# Nanobody substitutions against the putative HTH-type transcriptional regulator YbaQ

Target, YbaQ from Acetobacteraceae: MPRDRHRCPTHPGELLRLDVIPAGFKETSEIAQAPGISCPHLHEILATRKPITPELAERLGQLLGNGPDLWIRMQAAHDDWQAAHPGIP

Starting nanobody, numbered sequentially along the chain: QVQLVESGGGLVQAGGSLRLSCAASGFTSDDYFLYWYRQAPGKEREWVAAIVMYNGKTEYADSVKGRFTISRDNAKNTVYLQMNSLKPEDTAVYYCYVLSEDRYWGQGTQVTVSA

A model of the two together, with the target as the first chain:
Amino acid sequence: MPRDRHRCPTHPGELLRLDVIPAGFKETSEIAQAPGISCPHLHEILATRKPITPELAERLGQLLGNGPDLWIRMQAAHDDWQAAHPGIP
Amino acid sequence: QVQLVESGGGLVQAGGSLRLSCAASGFTSDDYFLYWYRQAPGKEREWVAAIVMYNGKTEYADSVKGRFTISRDNAKNTVYLQMNSLKPEDTAVYYCYVLSEDRYWGQGTQVTVSA
């Protein structure tokens, strides 16, 4: 399906939960066991209730081998939309 | 401006091969994930294969493992899906999908495998 460009960018926790983890690059359990990643914090991010912090971005980048920048950009895109559209979930 | 253009689809006999291409442009770096999805008529879209562009790590759905191979040409910002030993159940529209700061989909290319 073509992307709907009029919608809010997807929260990076949803992208991680629905796109990255199911493709088998890393299991949720492997992410939760990584040094410096809290299992409750990870669950809050996957539930889209908390942002990916710079610290988590670094850990994900190390685990997946792509560095922190993608994770930071995902969160920034979501945050920029929210700032431009206050009161829209 | 991000653009994804798939090509290489067509009609092929069972047991044959095709190579799909996804040309990606408008991305400022190669730290994105690129996926192939497919959707057969009347069915849900299903994941086929993926590559982490930064380091080249690949993963495949069980239904295509050993038959399909994803590869890339970073100089051309193009990712390929080599499809061998094709079966009629591989018939679908194949979509290039990029996960970067958000989700980006291509328009799709039709693959038809006749018995």
């Amino acid at each position: 399906m073509p992307r709907d460009r009029h919608r809010c960018p997807t929260h990076p926790g949803e992208l991680l939960r629905l796109d990255v983890i199911p493709a088998g690059f890393k299991e949720t359990s492997e992410i939760a066991q990584a040094p410096g990643i809290s299992c409750p914090h990870l669950h809050e991010i996957l539930a889209t209730r908390k942002p990916i912090t710079p610290e988590l971005a670094e850990r994900l980048g190390q685990l997946l081998g792509n560095g922190p920048d993608l994770w930071i950009r995902m969160q920034a895109a979501h945050d920029d939309w929210q700032a431009a559209h206050p009161g829209i979930p | 401006q991000v653009q994804l253009v798939e090509s290489g689809g067509g009609l092929v006999q069972a047991g044959g091969s095709l190579r799909l291409s996804c040309a990606a442009s408008g991305f400022t770096s190669d730290d994105y994930f690129l996926y192939w999805y497919r959707q057969a008529p009347g069915k849900e879209r299903e994941w086929v294969a993926a590559i982490v562009m930064y380091n080249g790590k690949t993963e495949y759905a069980d239904s295509v493992k050993g038959r399909f191979t994803i590869s890339r040409d970073n100089a051309k910002n193009t990712v390929y899906l080599q499809m061998n030993s094709l079966k009629p159940e591989d018939t679908a529209v194949y979509y290039c999908y990029v996960l970067s700061e958000d989700r980006y989909w291509g328009q799709g290319t039709q693959v038809t495998v006749s018995a």

All structures and binding effects described here were predicted by computation rather than measured in a laboratory.

## F33I

With F33I in CDR1, the binder was predicted to hold the target less firmly. A branched aliphatic side chain replaced an aromatic ring, but neither design could be placed reliably on the target, so contacts offered no explanation. The starting design remained the incumbent.

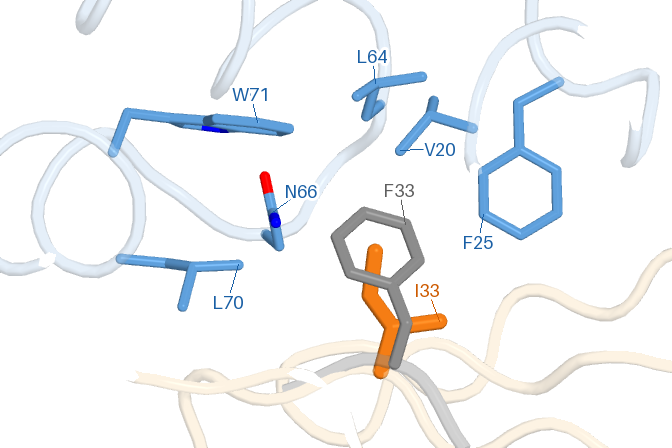
F33I near target Val20, Phe25 and Leu64, with the old side chain gray, the new one orange and target residues blue. Throughout, dashed lines are the polar contacts of just the one model drawn; the discussion ignores those that don't recur across predictions.

## F33Q and E101Y

With F33Q in CDR1 and E101Y in CDR3, the binder plausibly bound worse, according to the prediction. The pair removed an aromatic ring at one site and a negative charge at the other. With both binding modes uncertain, neither substitution could be singled out, and both were dropped.

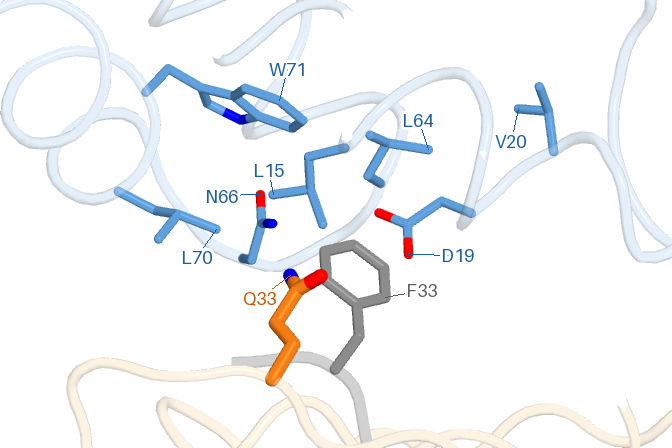
F33Q with target Val20, Leu64 and Trp71.

## K57Y

Set against the incumbent, the K57Y variant was a roughly equivalent binder in the model. Exchanging this CDR2 lysine for an aromatic residue left the placement unresolved, and Lys57 stayed.

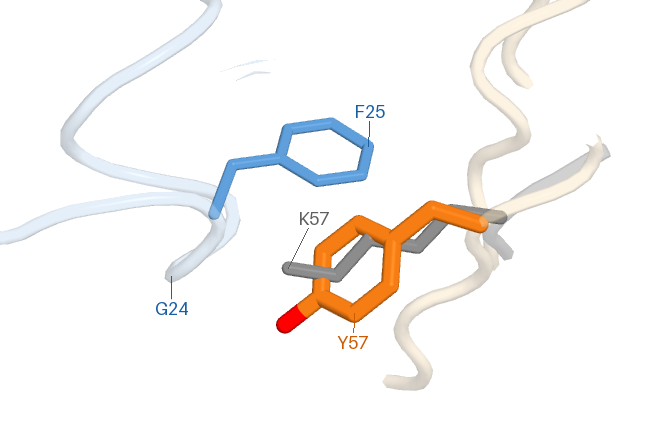
K57Y with target Gly24 and Phe25.

## Y54S and D102R

Upon Y54S and D102R, the complex was predicted to form more readily, and a defined binding mode emerged. Ser54 in CDR2 hydrogen-bonded to the backbone of target Gly65. Arg102 in CDR3 lay near target Arg7, a like-charge pairing that did not itself explain the gain. The credit could not be divided, and the double variant became the incumbent.

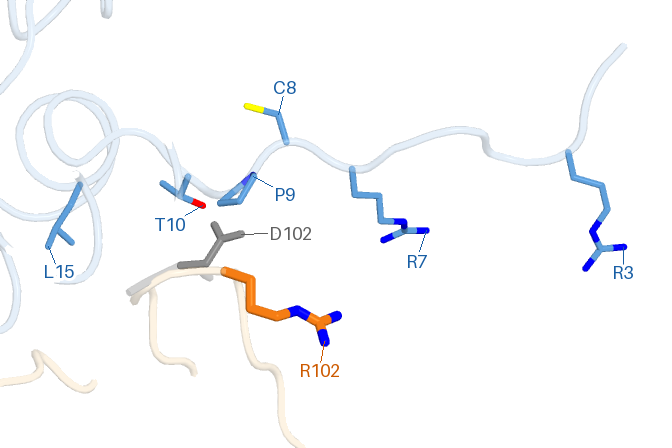
D102R with target Arg7, Pro9 and Thr10.

## D31N

D31N in CDR1 was predicted to reduce affinity sharply. Asp31 had formed a salt bridge with target Arg73 and backbone-involving hydrogen bonds with Asn66 and Leu70, despite the nearby negative charge of target Asp69. The variant had no dependable placement. Asparagine is similar in shape but neutral, which suggested that the charge mattered, and Asp31 was retained.

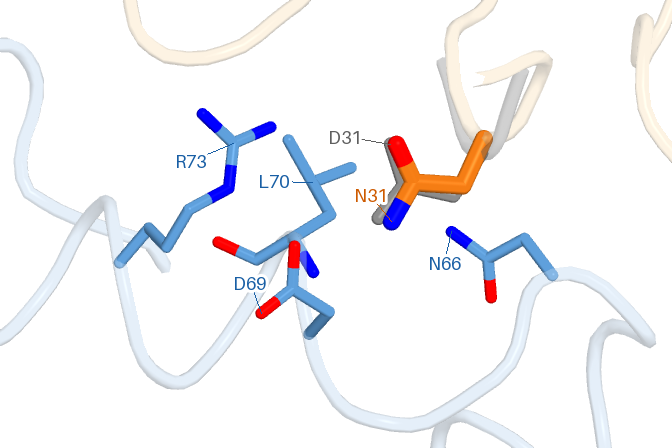
D31N with target Asn66, Asp69, Leu70 and Arg73.

## D31R and A50H

In the variant carrying D31R and A50H, the computed association was far weaker than in the incumbent. The first substitution reversed the charge that had paired with target Arg73. The second enlarged CDR2 residue Ala50, which had rested against target Phe25. Either could have cost the variant its defined binding mode, and neither was kept.

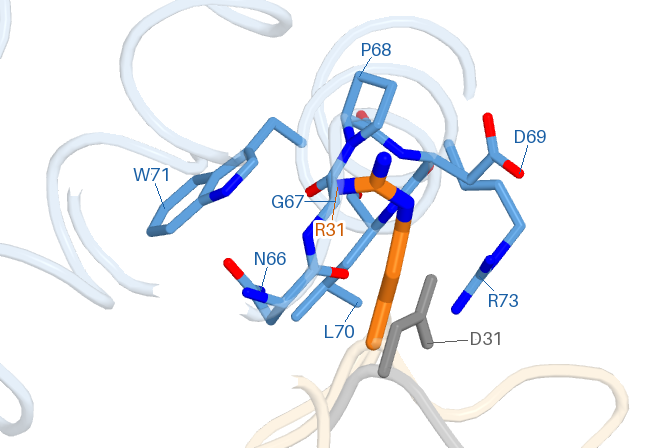
D31R, overlaid on the earlier design's pose, with target Asp69, Leu70 and Arg73.

## E59L

With E59L in CDR2, the modelled binder held the target less firmly. Glu59 had lain against target Gly24 and Phe25. Leucine might seem suited to an aromatic neighbour, but the variant's position became uncertain, for reasons the contacts did not reveal. Glu59 stayed.

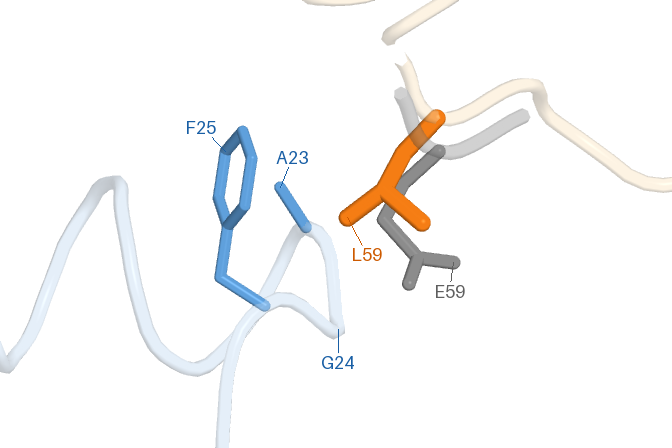
E59L with target Ala23, Gly24 and Phe25.

## D31N and S54A

With D31N and S54A in place, the binder was expected to bind much worse. It gave up both the charge facing target Arg73 and the hydroxyl beside the backbone of target Gly65, and no reliable arrangement remained. D31N alone had caused a large loss, so this discarded variant said little about Ser54.

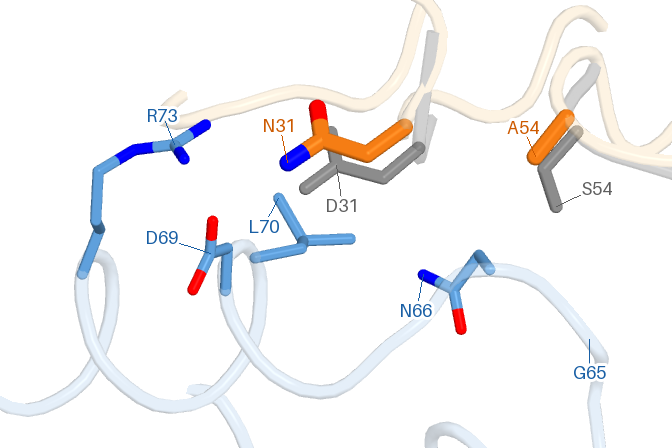
D31N and S54A with target Gly65, Asn66 and Arg73.

## R102K

The R102K variant was computed to be about as strong a binder as the incumbent. Arg102 had sat near the like charge of target Arg7, whereas lysine only grazed target Thr10. Neither cation appeared to contribute much through direct contact, and arginine was retained.

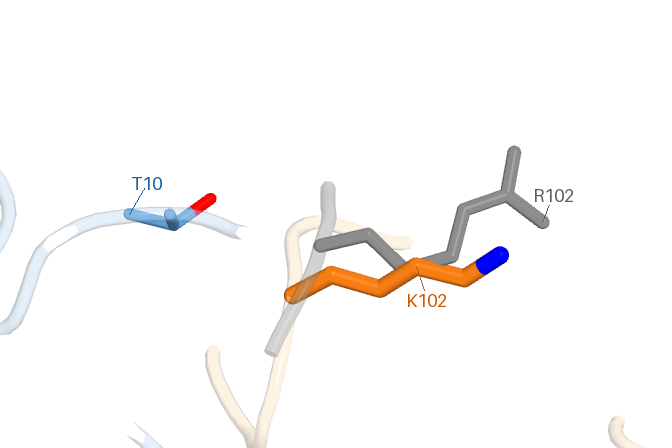
R102K with target Thr10.

## N55S

Upon N55S in CDR2, the modelled complex formed about as readily. Asn55 had brushed target Leu64 and Gly65, and serine brushed only Gly65, consistent with a peripheral position. Elsewhere, binder Val52 met target Asn66 and binder Glu101 formed a salt bridge with target Arg73, without net benefit. The incumbent stood.

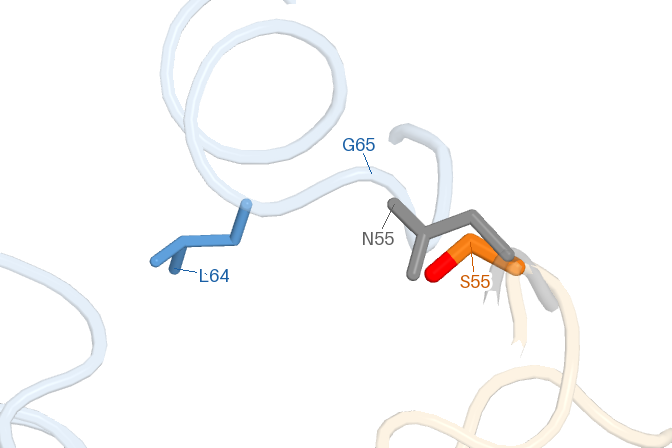
N55S with target Leu64 and Gly65.

## V52N

V52N in CDR2 was predicted to enhance affinity greatly. Valine had leaned against target Phe25; asparagine kept that contact and added a hydrogen bond to the backbone of target Leu64. An amide can satisfy an exposed main-chain group as valine cannot, which probably helped.

The surroundings also shifted. Binder Ser54 exchanged its hydrogen bond to target Gly65 for contact with Asn66, and binder Phe33 lost contact with target Leu64 and Trp71. This variant became the incumbent.

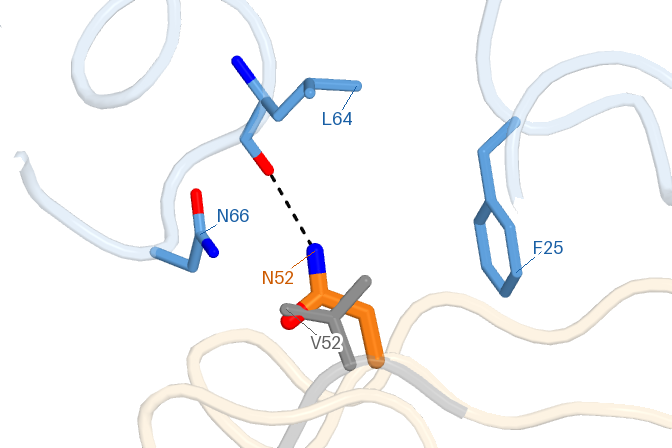
V52N with target Phe25, Leu64 and Asn66.

## D31I

In the D31I variant, predicted binding was far weaker than in the incumbent, and the placement was unresolved. Isoleucine offered a hydrophobic surface for target Leu70 but could reproduce neither the aspartate's salt bridge to target Arg73 nor its side-chain hydrogen bonding. The site evidently needed more than nonpolar contact, and Asp31 stayed.

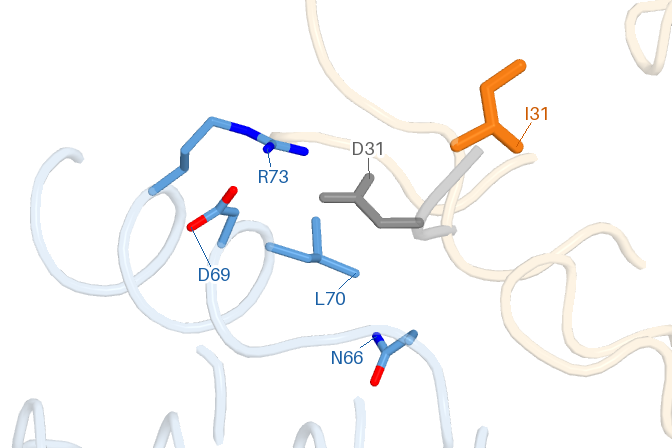
D31I, overlaid on the earlier design's pose, with target Asn66, Leu70 and Arg73.

## Y97F and S100R

With Y97F and S100R in CDR3, the binder was predicted to hold the target much less firmly. Tyr97 had lightly touched target Asp19, while Ser100 had skimmed target Thr10, Leu70 and Met74. The variant could not be positioned with confidence. Losing the tyrosine hydroxyl or introducing a bulky cation near target Arg73 might have been responsible, and both substitutions were dropped.

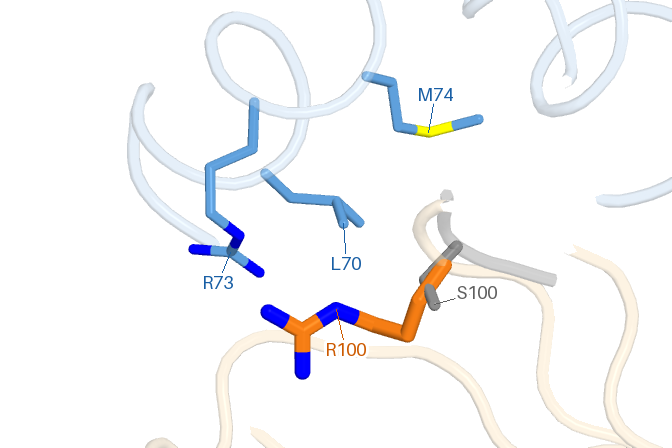
S100R, overlaid on the earlier design's pose, with target Leu70, Arg73 and Met74.

## A50R

With A50R in CDR2, the binder was expected to bind far worse. The alanine methyl group had fitted against target Phe25, whereas arginine left no well-defined complex. Together with the earlier variant containing histidine here, this suggested little room for a large polar residue. Ala50 remained.

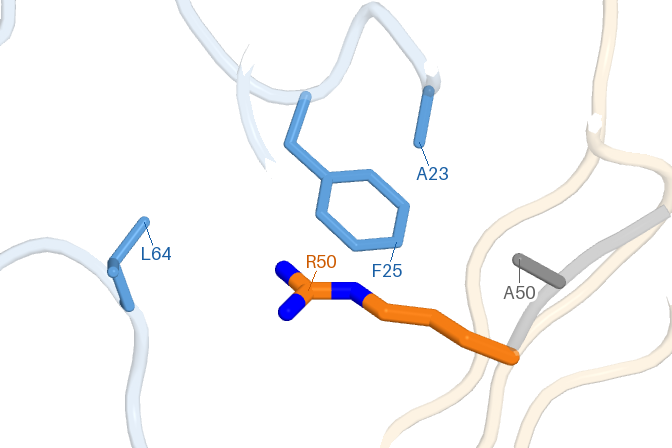
A50R with target Ala23, Phe25 and Leu64.

## D31Q and E59R

Set against the incumbent, the variant with D31Q and E59R was a much weaker binder in the model. Gln31 merely grazed target Asn66, Gly67 and Leu70, without the aspartate's hydrogen bonds or salt bridge. Arg59 preserved the contacts with target Ala23, Gly24 and Phe25 and added a hydrogen bond to the Gly24 backbone. Binder Leu99 lost contact with target Thr10.

Earlier results pointed to position 31 as the likelier cause, although E59R was not tested alone. Neither substitution was kept.

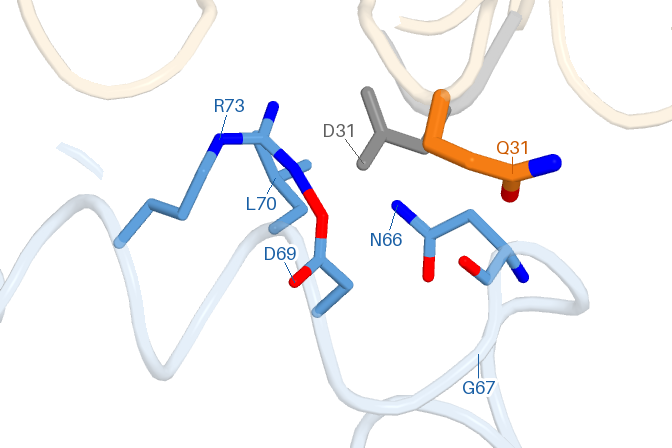
D31Q with target Asn66, Leu70 and Arg73.

## L99P

Upon L99P in CDR3, the complex was predicted to form much more readily. Leucine had contacted target Thr10 and Leu15; proline lay against Leu15 and Asp19. Binder Glu101 also gained a salt bridge with target Arg73 and contact with Met74.

Proline restricts the backbone and may have held the loop in a suitable shape. The salt bridge was probably not the whole explanation, since it had also appeared with N55S without benefit. This variant became the incumbent.

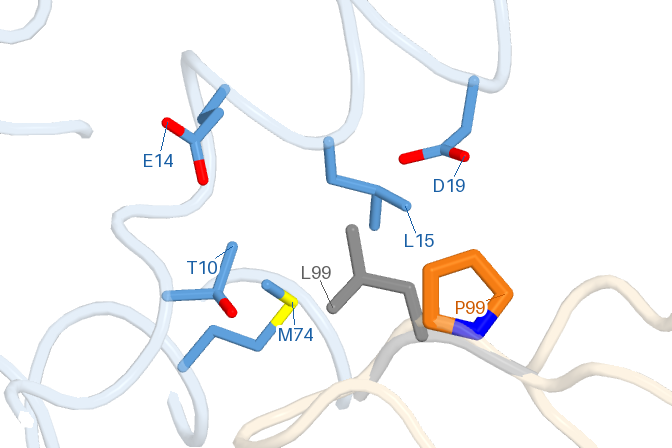
L99P with target Thr10, Leu15 and Asp19.

## F33W

F33W in CDR1 was computed to reduce affinity severely. Phe33 had nestled against target Val20, Phe25 and Asn66, but with tryptophan the binding mode became uncertain. The larger ring system may have crowded this site. Isoleucine had also fared worse in the starting design, suggesting a preference for phenylalanine's size and shape. Phe33 was retained.

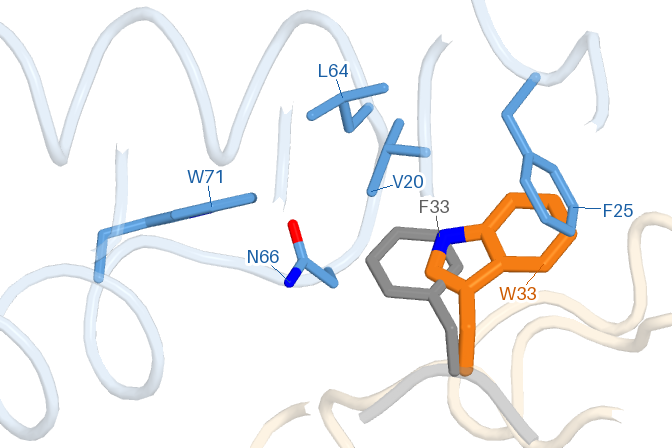
F33W, overlaid on the earlier design's pose, with target Val20, Phe25 and Asn66.

## What the target favored

The best design carried V52N, Y54S, L99P and D102R. It was predicted to bind far better than the starting nanobody, with a confidently modelled interface.

Final nanobody: QVQLVESGGGLVQAGGSLRLSCAASGFTSDDYFLYWYRQAPGKEREWVAAINMSNGKTEYADSVKGRFTISRDNAKNTVYLQMNSLKPEDTAVYYCYVPSERRYWGQGTQVTVSA

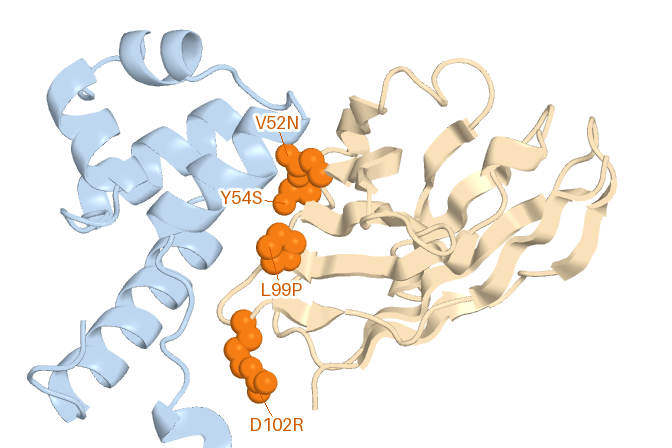
The final complex, with the target pale blue, the binder pale orange and side chains that differ from the start shown as orange spheres.

The predictions favored aspartate at binder position 31, paired with target Arg73 and hydrogen-bonded to Asn66 and Leu70. Around target Phe25, they favored phenylalanine at 33 and a small alanine at 50, with Lys57 and Glu59 adding contact. Position 52 preferred asparagine, whose amide reached the target's Leu64 backbone, while Ser54 lay against target Asn66.

In CDR3, they favored proline at 99, against target Leu15 and Asp19. Binder Ser100 and Glu101 hydrogen-bonded to target Thr10 through the main chain, and Glu101 paired with Arg73. Target Asp19 was engaged by binder Tyr35, Tyr97 and Arg103, the last also pairing with target Glu14. These supporting residues were not tested individually.

The predictions argued against neutral or positive residues at 31, isoleucine or tryptophan at 33, bulky polar residues at 50, leucine at 59, and Y97F combined with S100R. Positions 55 and 102 tolerated the conservative exchanges tried.